This document concerns a DUF86 domain-containing protein from Bacteria; the sequence shown may be one domain of it.

Target sequence: MRDYKLYLSDILESAKKILDYTKNITYDEFMLDSKTIDAVVRNLEIIGEAANKIPEKITALYPEIPWRSMIGMRNLLVHEYFGVSIKIIWETIKRDIPDLIKKIENINL

Starting binder sequence: GESEREYWARKLKEAIEEGRQLAAEKTSPEAEAIKKELLRIADKLERNPNNFSPFDLANALSLVRALEKQ

A model of the two together, with the target as the first chain:
């Protein structure tokens, strides 16, 4: 029950790590940096895993947070990776991750 | 050929269409909520067809899987 705040903290921490790992680099630099790509992918998986552990009664209280997207992104990376490109991962970093951080930080934790 | 953005936008459209077909076969409140969410994503994509969000794709695919389990 209180453990959901730990999972939210894990999501927030992993999301901030993704931004930290990719700050001050361009897409061209990112796509050649396999270590950074792997670190980003692992943290996206951590985010989805943590989101999946939060009970539905809690996620229903915060409908503005994209729970299904976080879980689905992890599943996409695991099951659809033949079609998942470095460009898609980059777009997730630039578009979705900053918005996710804002939404989690708006929760009164 | 098709740009990566165009390819993934097409995959999103395909997921939305599949989900709407599956949801049409159901009469549950859950299926109705899924239809509304797929419509929201479709409308967002129509306004900006080349400016898709990977989270929207992930969401749509998750909704399809939820319908398949019903």
């Amino acid at each position: 029950m209180r453990d959901y705040k730990l999972y939210l903290s894990d999501i927030l921490e992993s999301a901030k790590k993704i931004l930290d790992y990719t700050k001050n680099i361009t897409y061209d630099e990112f796509m050649l940096d396999s270590k950074t790509i792997d670190a980003v992918v692992r943290n996206l998986e951590i985010i989805g895993e943590a989101a999946n552990k939060i009970p539905e009664k809690i996620t229903a209280l915060y409908p503005e947070i994209p729970w299904r997207s976080m879980i689905g992104m992890r599943n996409l990376l695991v099951h659809e990776y033949f079609g998942v490109s470095i460009k898609i991962i980059w777009e997730t970093i630039k578009r979705d991750i900053p918005d996710l951080i804002k939404k989690i930080e708006n929760i009164n934790l | 050929g098709e740009s990566e953005r165009e390819y993934w936008a097409r995959k999103l459209k395909e997921a939305i269409e599949e989900g709407r077909q599956l949801a049409a076969e159901k009469t549950s409140p859950e299926a109705e909520a899924i239809k509304k969410e797929l419509l929201r994503i479709a409308d967002k994509l129509e306004r900006n067809p080349n400016n898709f969000s990977p989270f929207d794709l992930a969401n749509a695919l998750s909704l399809v899987r939820a319908l398949e389990k019903q």

Every structure and every verdict on binding below is a computed prediction, and no experiment stands behind any of them.

## Trial 1: p.Asn59Met

The baseline here is the starting design. Asn59 sits on the binder's third helix, where it rests against the target's Arg68. The swap puts a longer, nonpolar side chain there.

Given p.Asn59Met, the model would expect binding that is diminished. The baseline stays as it was. The new side chain isn't placed with confidence, so its contacts can't be read. A likely reason is that Met gives up the polar group that Asn holds near a charged Arg.

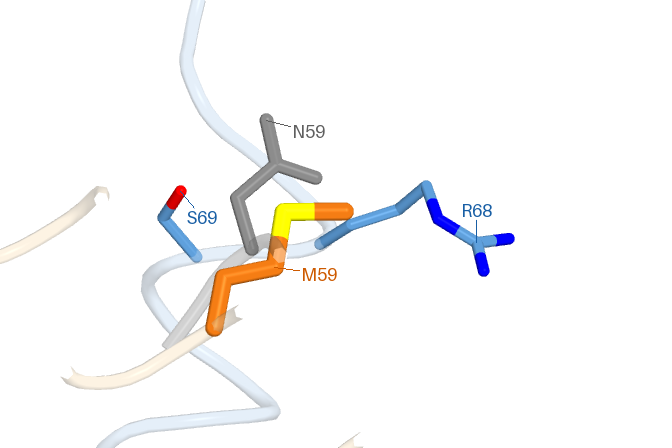
Close-up of p.Asn59Met near the target's Arg68 and Ser69, with the old side chain in gray, the new one in orange and the target's residues in blue. Here and below, any dashes link polar atoms that lie close in one sampled model; the text follows the consensus of the predictions, so the two can differ.

## Trial 2: p.Phe55Leu

Phe55, also on helix 3, touches a broad patch of the target: Pro66, Ser69, Met70, Met73, Thr92 and Asp96. Its backbone also hydrogen-bonds to Ser69 and Asp96. Leu is still nonpolar, but it is smaller and has no aromatic ring.

The interface with the target after p.Phe55Leu is plausibly far less stable, so the baseline keeps Phe55. The model offers no reliable position for Leu55. The loss probably reflects the missing ring, since a smaller side chain can cover less of that patch.

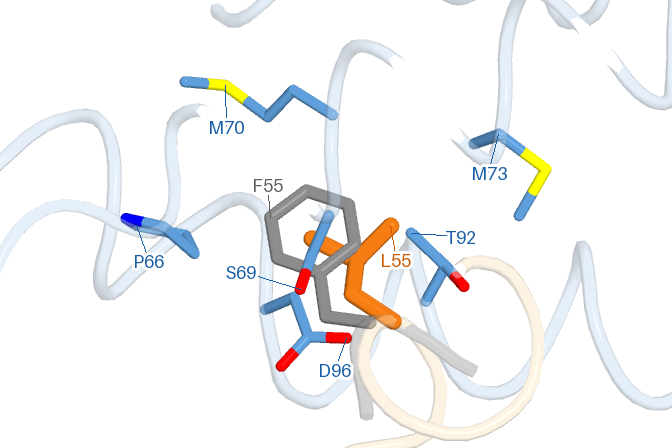
Close-up of p.Phe55Leu beside the target's Pro66, Ser69, Met70, Met73, Thr92 and Asp96.

## Trial 3: p.Glu4Asp

Glu4 lies near the start of helix 1. It hydrogen-bonds to the target's Ser85 and lies against Lys87. Asp carries the same negative charge on a shorter side chain.

Tagged p.Glu4Asp, the binder is predicted to bind the target about as before, and the swap isn't carried forward. Asp4 still sits against Lys87, but the hydrogen bond to Ser85 is gone. Keeping a negative charge beside a positive Lys may be what matters most here.

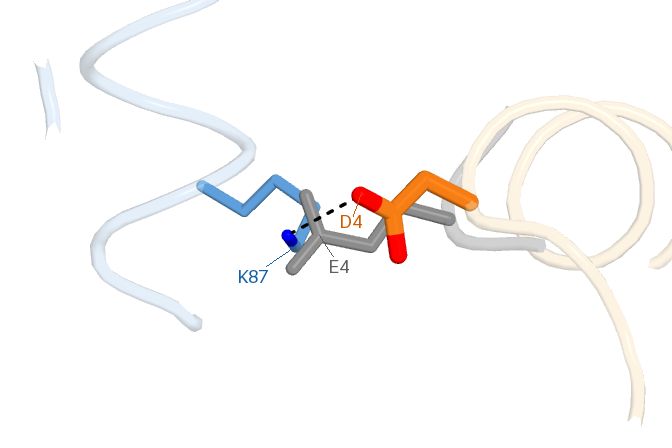
Close-up of p.Glu4Asp near the target's Lys87, with the old binder laid onto the new pose.

## Trial 4: p.Glu4Thr and p.Ala58Gly

Two swaps come together. Glu4 has the contacts with Ser85 and Lys87 just described. Ala58, on helix 3, nestles against the target's Gly72 and Met73. Thr removes the charge at position 4, and Gly removes the side chain at 58.

Given p.Glu4Thr and p.Ala58Gly, the model would expect binding that is diminished, and the baseline holds. Neither new residue has a trustworthy placement. The lost charge near Lys87 and the lost methyl group near Met73 could each contribute, and this pair can't separate them.

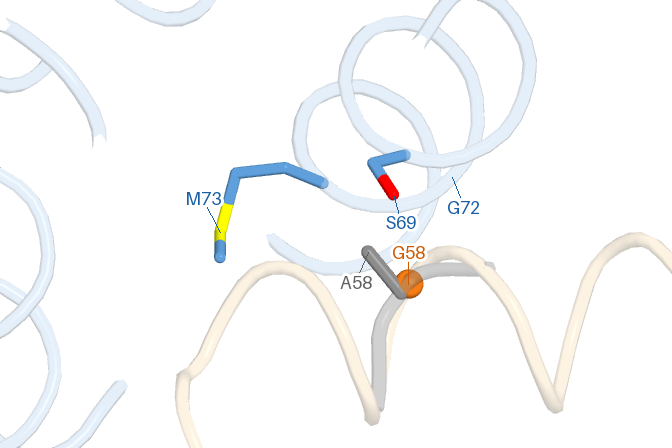
Close-up of p.Ala58Gly near the target's Ser69, Gly72 and Met73.

## Trial 5: p.Pro54Lys and p.Ala66Lys

Pro54 opens helix 3 and leans on the target's Ile88, Glu91 and Thr92. Ala66, further along that helix, has no lasting contact with the target. Both become long, positively charged Lys.

The interface with the target after p.Pro54Lys and p.Ala66Lys is plausibly far less stable, and neither swap is kept. No dependable contacts can be read for either Lys. The result is hard to explain: a positive charge near Glu91 might have been expected to help. Nor can the two swaps be told apart.

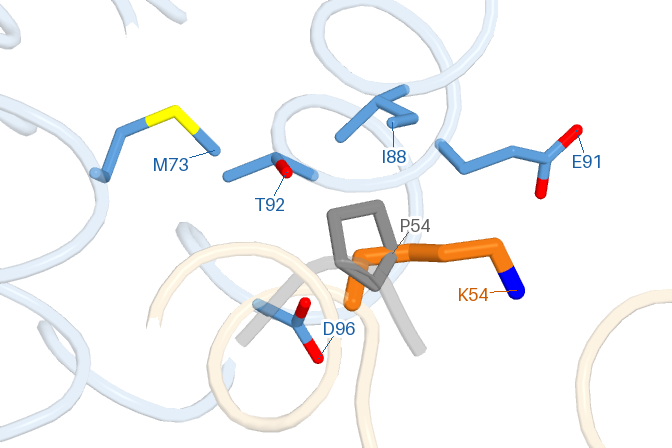
Close-up of p.Pro54Lys near the target's Met73, Ile88, Glu91, Thr92 and Asp96.

## Trial 6: p.Glu30Asp, p.Pro54Gln and p.Asn59His

Three swaps arrive at once. Glu30, on helix 2, has no steady contact with the target. Pro54 touches Ile88, Glu91 and Thr92, and Asn59 touches Arg68.

Tagged p.Glu30Asp, p.Pro54Gln and p.Asn59His, the binder is predicted to bind the target more readily. All three join the baseline. Gln54 keeps Glu91 and Thr92, and its backbone hydrogen-bonds to Asp96. His59 reaches Ser69 and Gly72 as well as Arg68, while Asp30 still touches nothing steadily. Elsewhere Glu4 forms a salt bridge with Lys87, though Phe55 loses its contact with Pro66. The larger, still polar His probably helps, but the trio shares the credit.

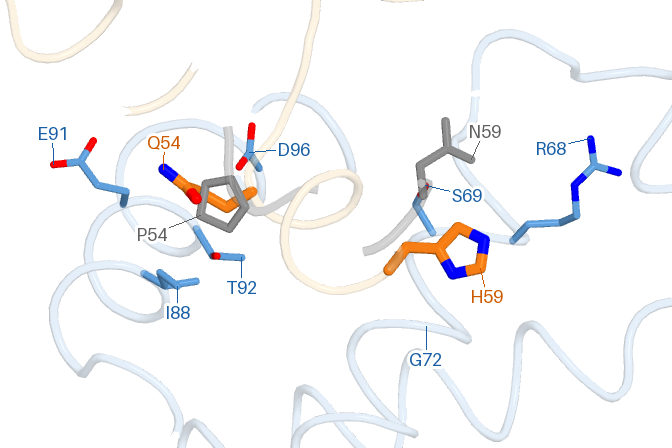
Close-up of p.Pro54Gln and p.Asn59His near the target's Arg68, Ser69, Gly72, Ile88, Glu91, Thr92 and Asp96.

## Trial 7: p.Lys69Ala

Lys69 is next to last in the chain, and it makes only a faint contact with the target's His79. Ala is small and uncharged.

Given p.Lys69Ala, the model would expect binding that is improved, and Ala69 enters the baseline. The new residue has no steady contact with the target. The contacts therefore don't explain the gain; they show only that little was there to lose.

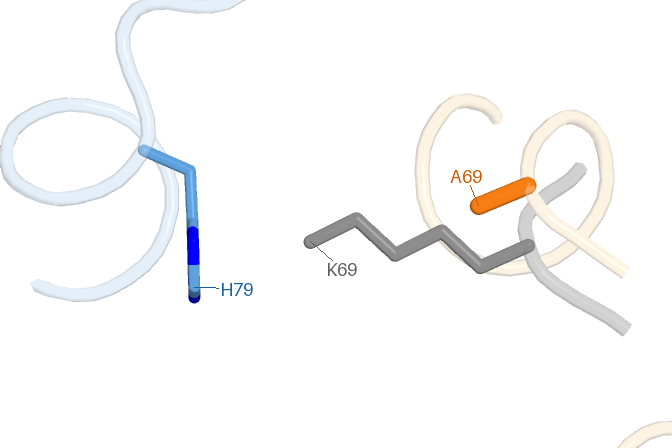
Close-up of p.Lys69Ala near the target's His79.

## Trial 8: p.Gln54Glu

Gln54 now sits against the target's Glu91, Thr92 and Asp96, with a backbone hydrogen bond to Asp96. Glu is nearly the same size but negatively charged.

The interface with the target after p.Gln54Glu is plausibly far less stable, and Gln54 remains in the baseline. Glu54 can't be positioned with confidence. With the shape so similar, the likely culprit is charge: a third acid would crowd Glu91 and Asp96.

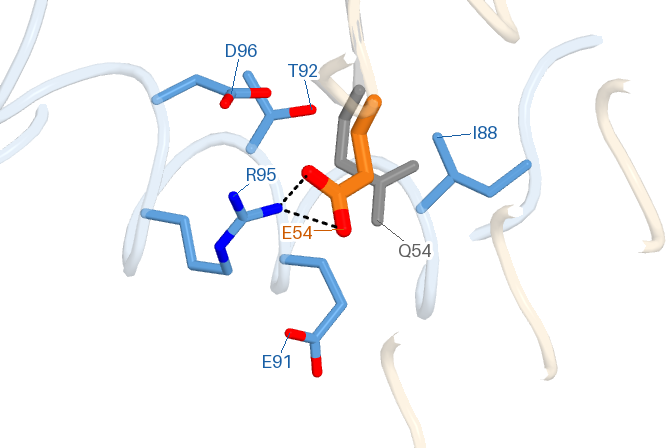
Close-up of p.Gln54Glu near the target's Ile88, Glu91, Thr92, Arg95 and Asp96.

## Trial 9: p.Glu37Thr and p.Phe55Ile

Glu37, on helix 2, forms a salt bridge with the target's Arg68. Phe55 now fills a patch made by Leu44, Ser69, Met70, Met73, Thr92, Asp96 and Leu100. Thr removes the charge, and Ile replaces the ring with a smaller, branched side chain.

Tagged p.Glu37Thr and p.Phe55Ile, the binder is predicted to bind the target far less readily. The baseline doesn't change. The binder settles in a different pose, where Thr37 touches Leu32 and Ile55 touches Val41. Losing both the ring and the salt bridge may have loosened its hold on the original site, but the shares are unknown.

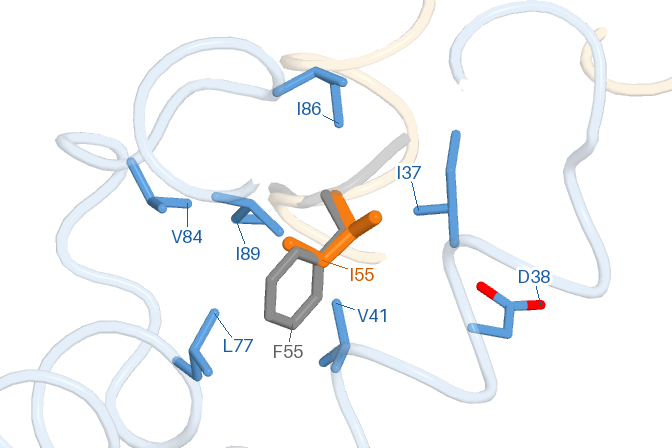
Close-up of p.Phe55Ile near the target's Ile37, Asp38, Val41, Leu77, Val84, Ile86 and Ile89, with the old binder laid onto the new pose.

## Trial 10: p.Ala42Val and p.Gln54Val

Ala42, on helix 2, has no steady contact with the target. Gln54 has its contacts with Glu91, Thr92 and Asp96. Both become Val, which is nonpolar.

Given p.Ala42Val and p.Gln54Val, the model would expect binding that is strongly diminished, so neither is carried forward. Val54 touches Ile88 and Glu91 and keeps the backbone hydrogen bond to Asp96, but Thr92 is lost. Val42 still touches nothing steadily. A nonpolar side chain probably suits the acids near position 54 less well than Gln, though Val42 may also play a part.

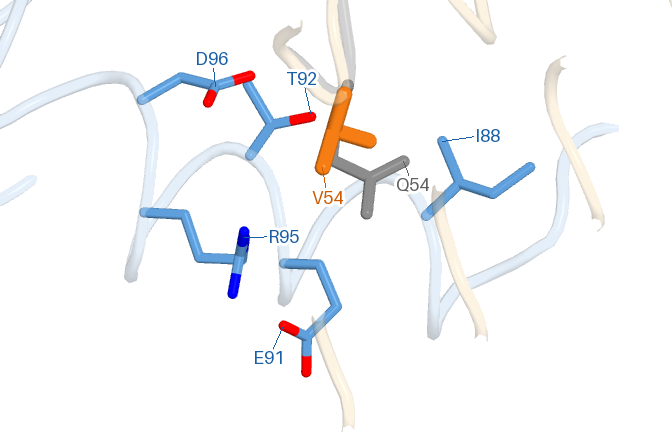
Close-up of p.Gln54Val near the target's Ile88, Glu91, Thr92, Arg95 and Asp96.

## Trial 11: p.Gln54Glu and p.His59Trp

The acid at position 54 returns, this time with a partner. His59 touches the target's Arg68, Ser69 and Gly72, and Trp is a much bulkier aromatic side chain.

The interface with the target after p.Gln54Glu and p.His59Trp is plausibly far less stable, and the baseline keeps Gln54 and His59. Neither new side chain has a clear position. Glu54 was predicted to be just as harmful alone, so repulsion from Glu91 and Asp96 could account for this result. What Trp59 adds stays unknown.

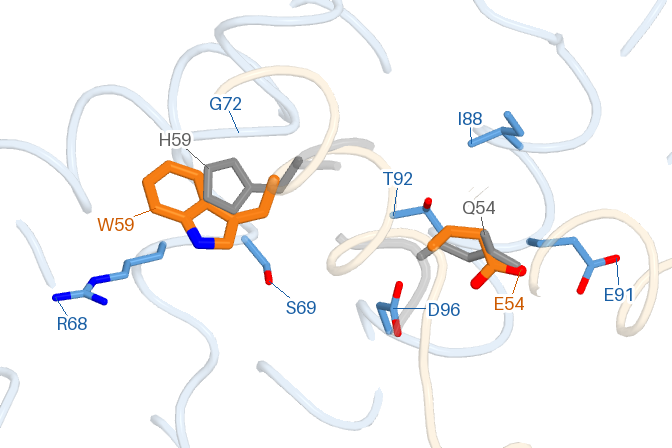
Close-up of p.Gln54Glu and p.His59Trp near the target's Arg68, Ser69, Gly72, Ile88, Glu91, Thr92 and Asp96.

## Trial 12: p.Arg5Asp and p.Ser53Met

Arg5, on helix 1, lies against the target's Arg95, placing two positive charges close together. Ser53, in the loop before helix 3, touches Asp96. Asp reverses the charge, while Met is longer and nonpolar.

Tagged p.Arg5Asp and p.Ser53Met, the binder is predicted to bind the target more readily, and both swaps join the baseline. Asp5 forms a salt bridge with Arg95, and Met53 moves onto Pro66. Phe55 also regains Pro66 and a backbone hydrogen bond to Asp96. Replacing repulsion with attraction at Arg95 is a likely contributor, but Met53 may share the credit.

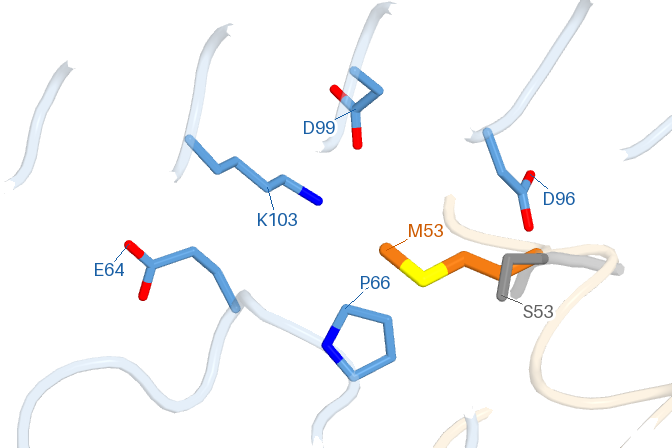
Close-up of p.Ser53Met near the target's Glu64, Pro66, Asp96, Asp99 and Lys103.

## Trial 13: p.Phe52Trp, p.Phe55Gln and p.Leu61Tyr

Phe52, in the loop, only grazes the target's Arg95. Phe55 covers its wide patch, which now includes Pro66, Ile97 and Leu100. Leu61, on helix 3, sits against Leu76.

Given p.Phe52Trp, p.Phe55Gln and p.Leu61Tyr, the model would expect binding that is strongly diminished. None of the three is kept, and none has a confident placement. Polar Gln is probably a poor match for the largely nonpolar surroundings of position 55, though the other two swaps can't be cleared.

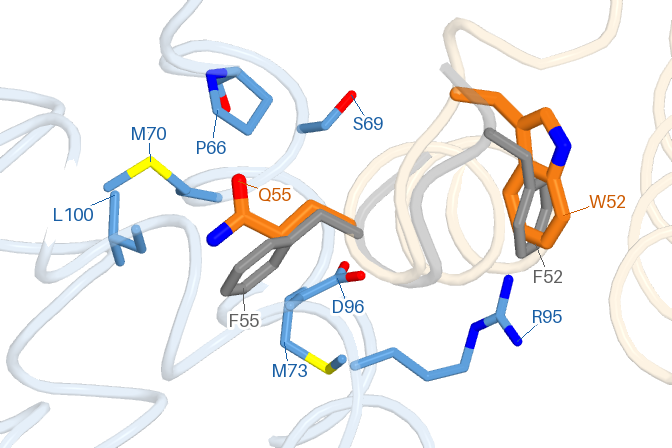
Close-up of p.Phe55Gln and p.Phe52Trp near the target's Pro66, Ser69, Met70, Met73, Arg95, Asp96 and Leu100, with the variant laid onto the earlier design's pose.

## Trial 14: p.Asp5Ser and p.Arg40Asn

Asp5 holds its salt bridge with the target's Arg95. Arg40, on helix 2, lies against Arg68 despite their like charges. Both swaps bring in smaller, uncharged polar residues.

The interface with the target after p.Asp5Ser and p.Arg40Asn is plausibly far less stable, and the baseline retains Asp5 and Arg40. Neither new residue makes a steady contact. His59 gains a hydrogen bond to Ser69, but Phe55 loses Pro66 and Leu100. The missing salt bridge is a plausible cause, with Asn40's share unresolved.

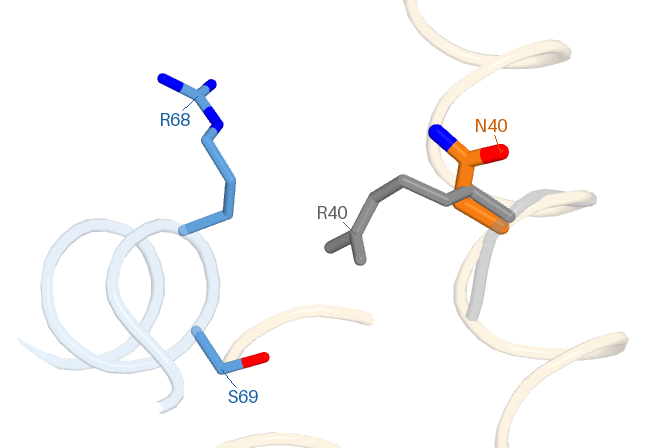
Close-up of p.Arg40Asn near the target's Arg68 and Ser69.

## Trial 15: p.Phe52Val

Phe52 is tested alone here. Its only contact is the light one with the target's Arg95, and Val is smaller and not aromatic.

Tagged p.Phe52Val, the binder is predicted to bind the target about as before, and Phe52 stays in the baseline. Val52 makes slight contact with Arg95 and Asp96. A side chain that contributes so little at the interface can probably shrink at little cost.

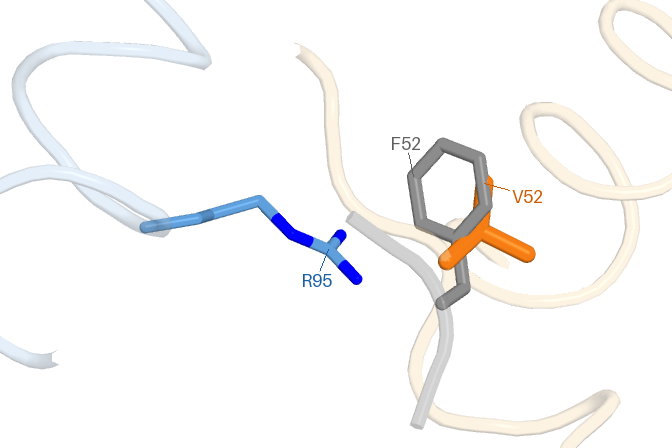
Close-up of p.Phe52Val near the target's Arg95.

## Trial 16: p.Asp5Ile and p.Ala58Val

Asp5 again gives up its salt bridge with the target's Arg95, this time to a nonpolar side chain. Ala58, which touches Met73, becomes the bulkier Val.

Given p.Asp5Ile and p.Ala58Val, the model would expect binding that is strongly diminished, and neither swap is carried forward. Ile5 has no steady contact, while Val58 still touches Met73. Phe55 loses Met73 and Leu100, and Arg40 no longer rests on Arg68. Ile can't replace the charge that pairs with Arg95, which may explain part of the loss; extra bulk at 58 may explain some too.

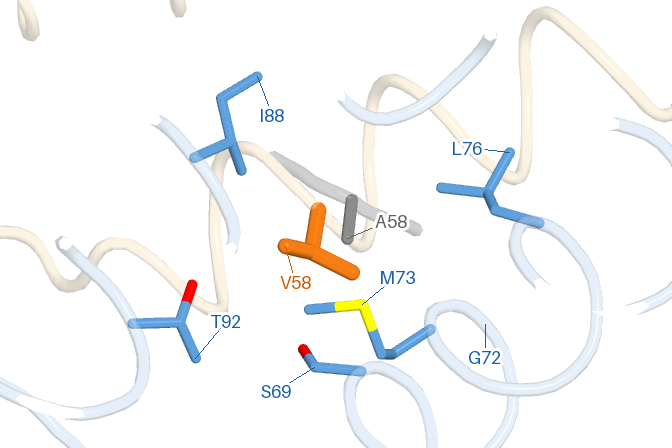
Close-up of p.Ala58Val near the target's Ser69, Gly72, Met73, Leu76, Ile88 and Thr92.

## The overall best

The best design is the baseline left after Trial 12. It differs from the start by Asp5, Asp30, Met53, Gln54, His59 and Ala69, and it is predicted to bind far better than the starting design.

Final binder sequence: GESEDEYWARKLKEAIEEGRQLAAEKTSPDAEAIKKELLRIADKLERNPNNFMQFDLAHALSLVRALEAQ

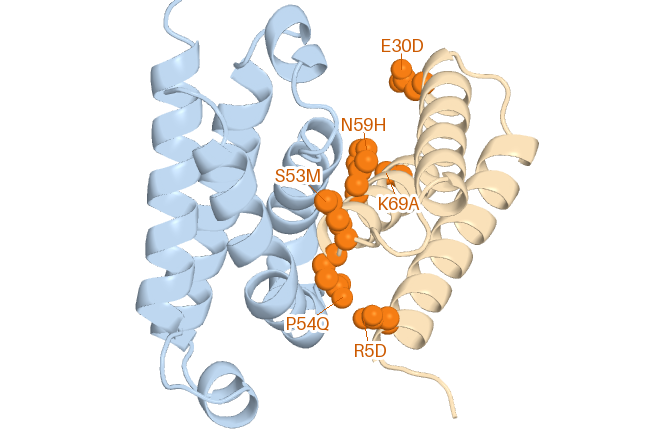
The whole final complex, with the target in pale blue, the binder in pale orange and the side chains that differ from the start as orange spheres.

## What this target wants from a binder

The predictions favor a large aromatic side chain at position 55, set into the patch around the target's Met70, Met73 and Leu100. Leu alone fares far worse there, and Ile and Gln fail in combinations.

Position 54 favors a neutral, polar Gln beside Glu91 and Asp96. Glu is the clearest thing to avoid, while Lys and Val lose only in pairs. Position 59 seems to favor a polar side chain near Arg68: His arrives in a winning trio, and Met alone does worse.

Charge should complement the target. Asp5 faces Arg95, Glu37 faces Arg68, and an acid at position 4 suits Lys87. Swaps that remove these charges all do worse, though always alongside another change.

Position 58 appears to favor a small Ala, since Gly and Val both appear in losing pairs. Met53 on Pro66 looks useful but was never tested apart from Asp5. Position 52 tolerates Val, and the gain from Ala69 remains unexplained.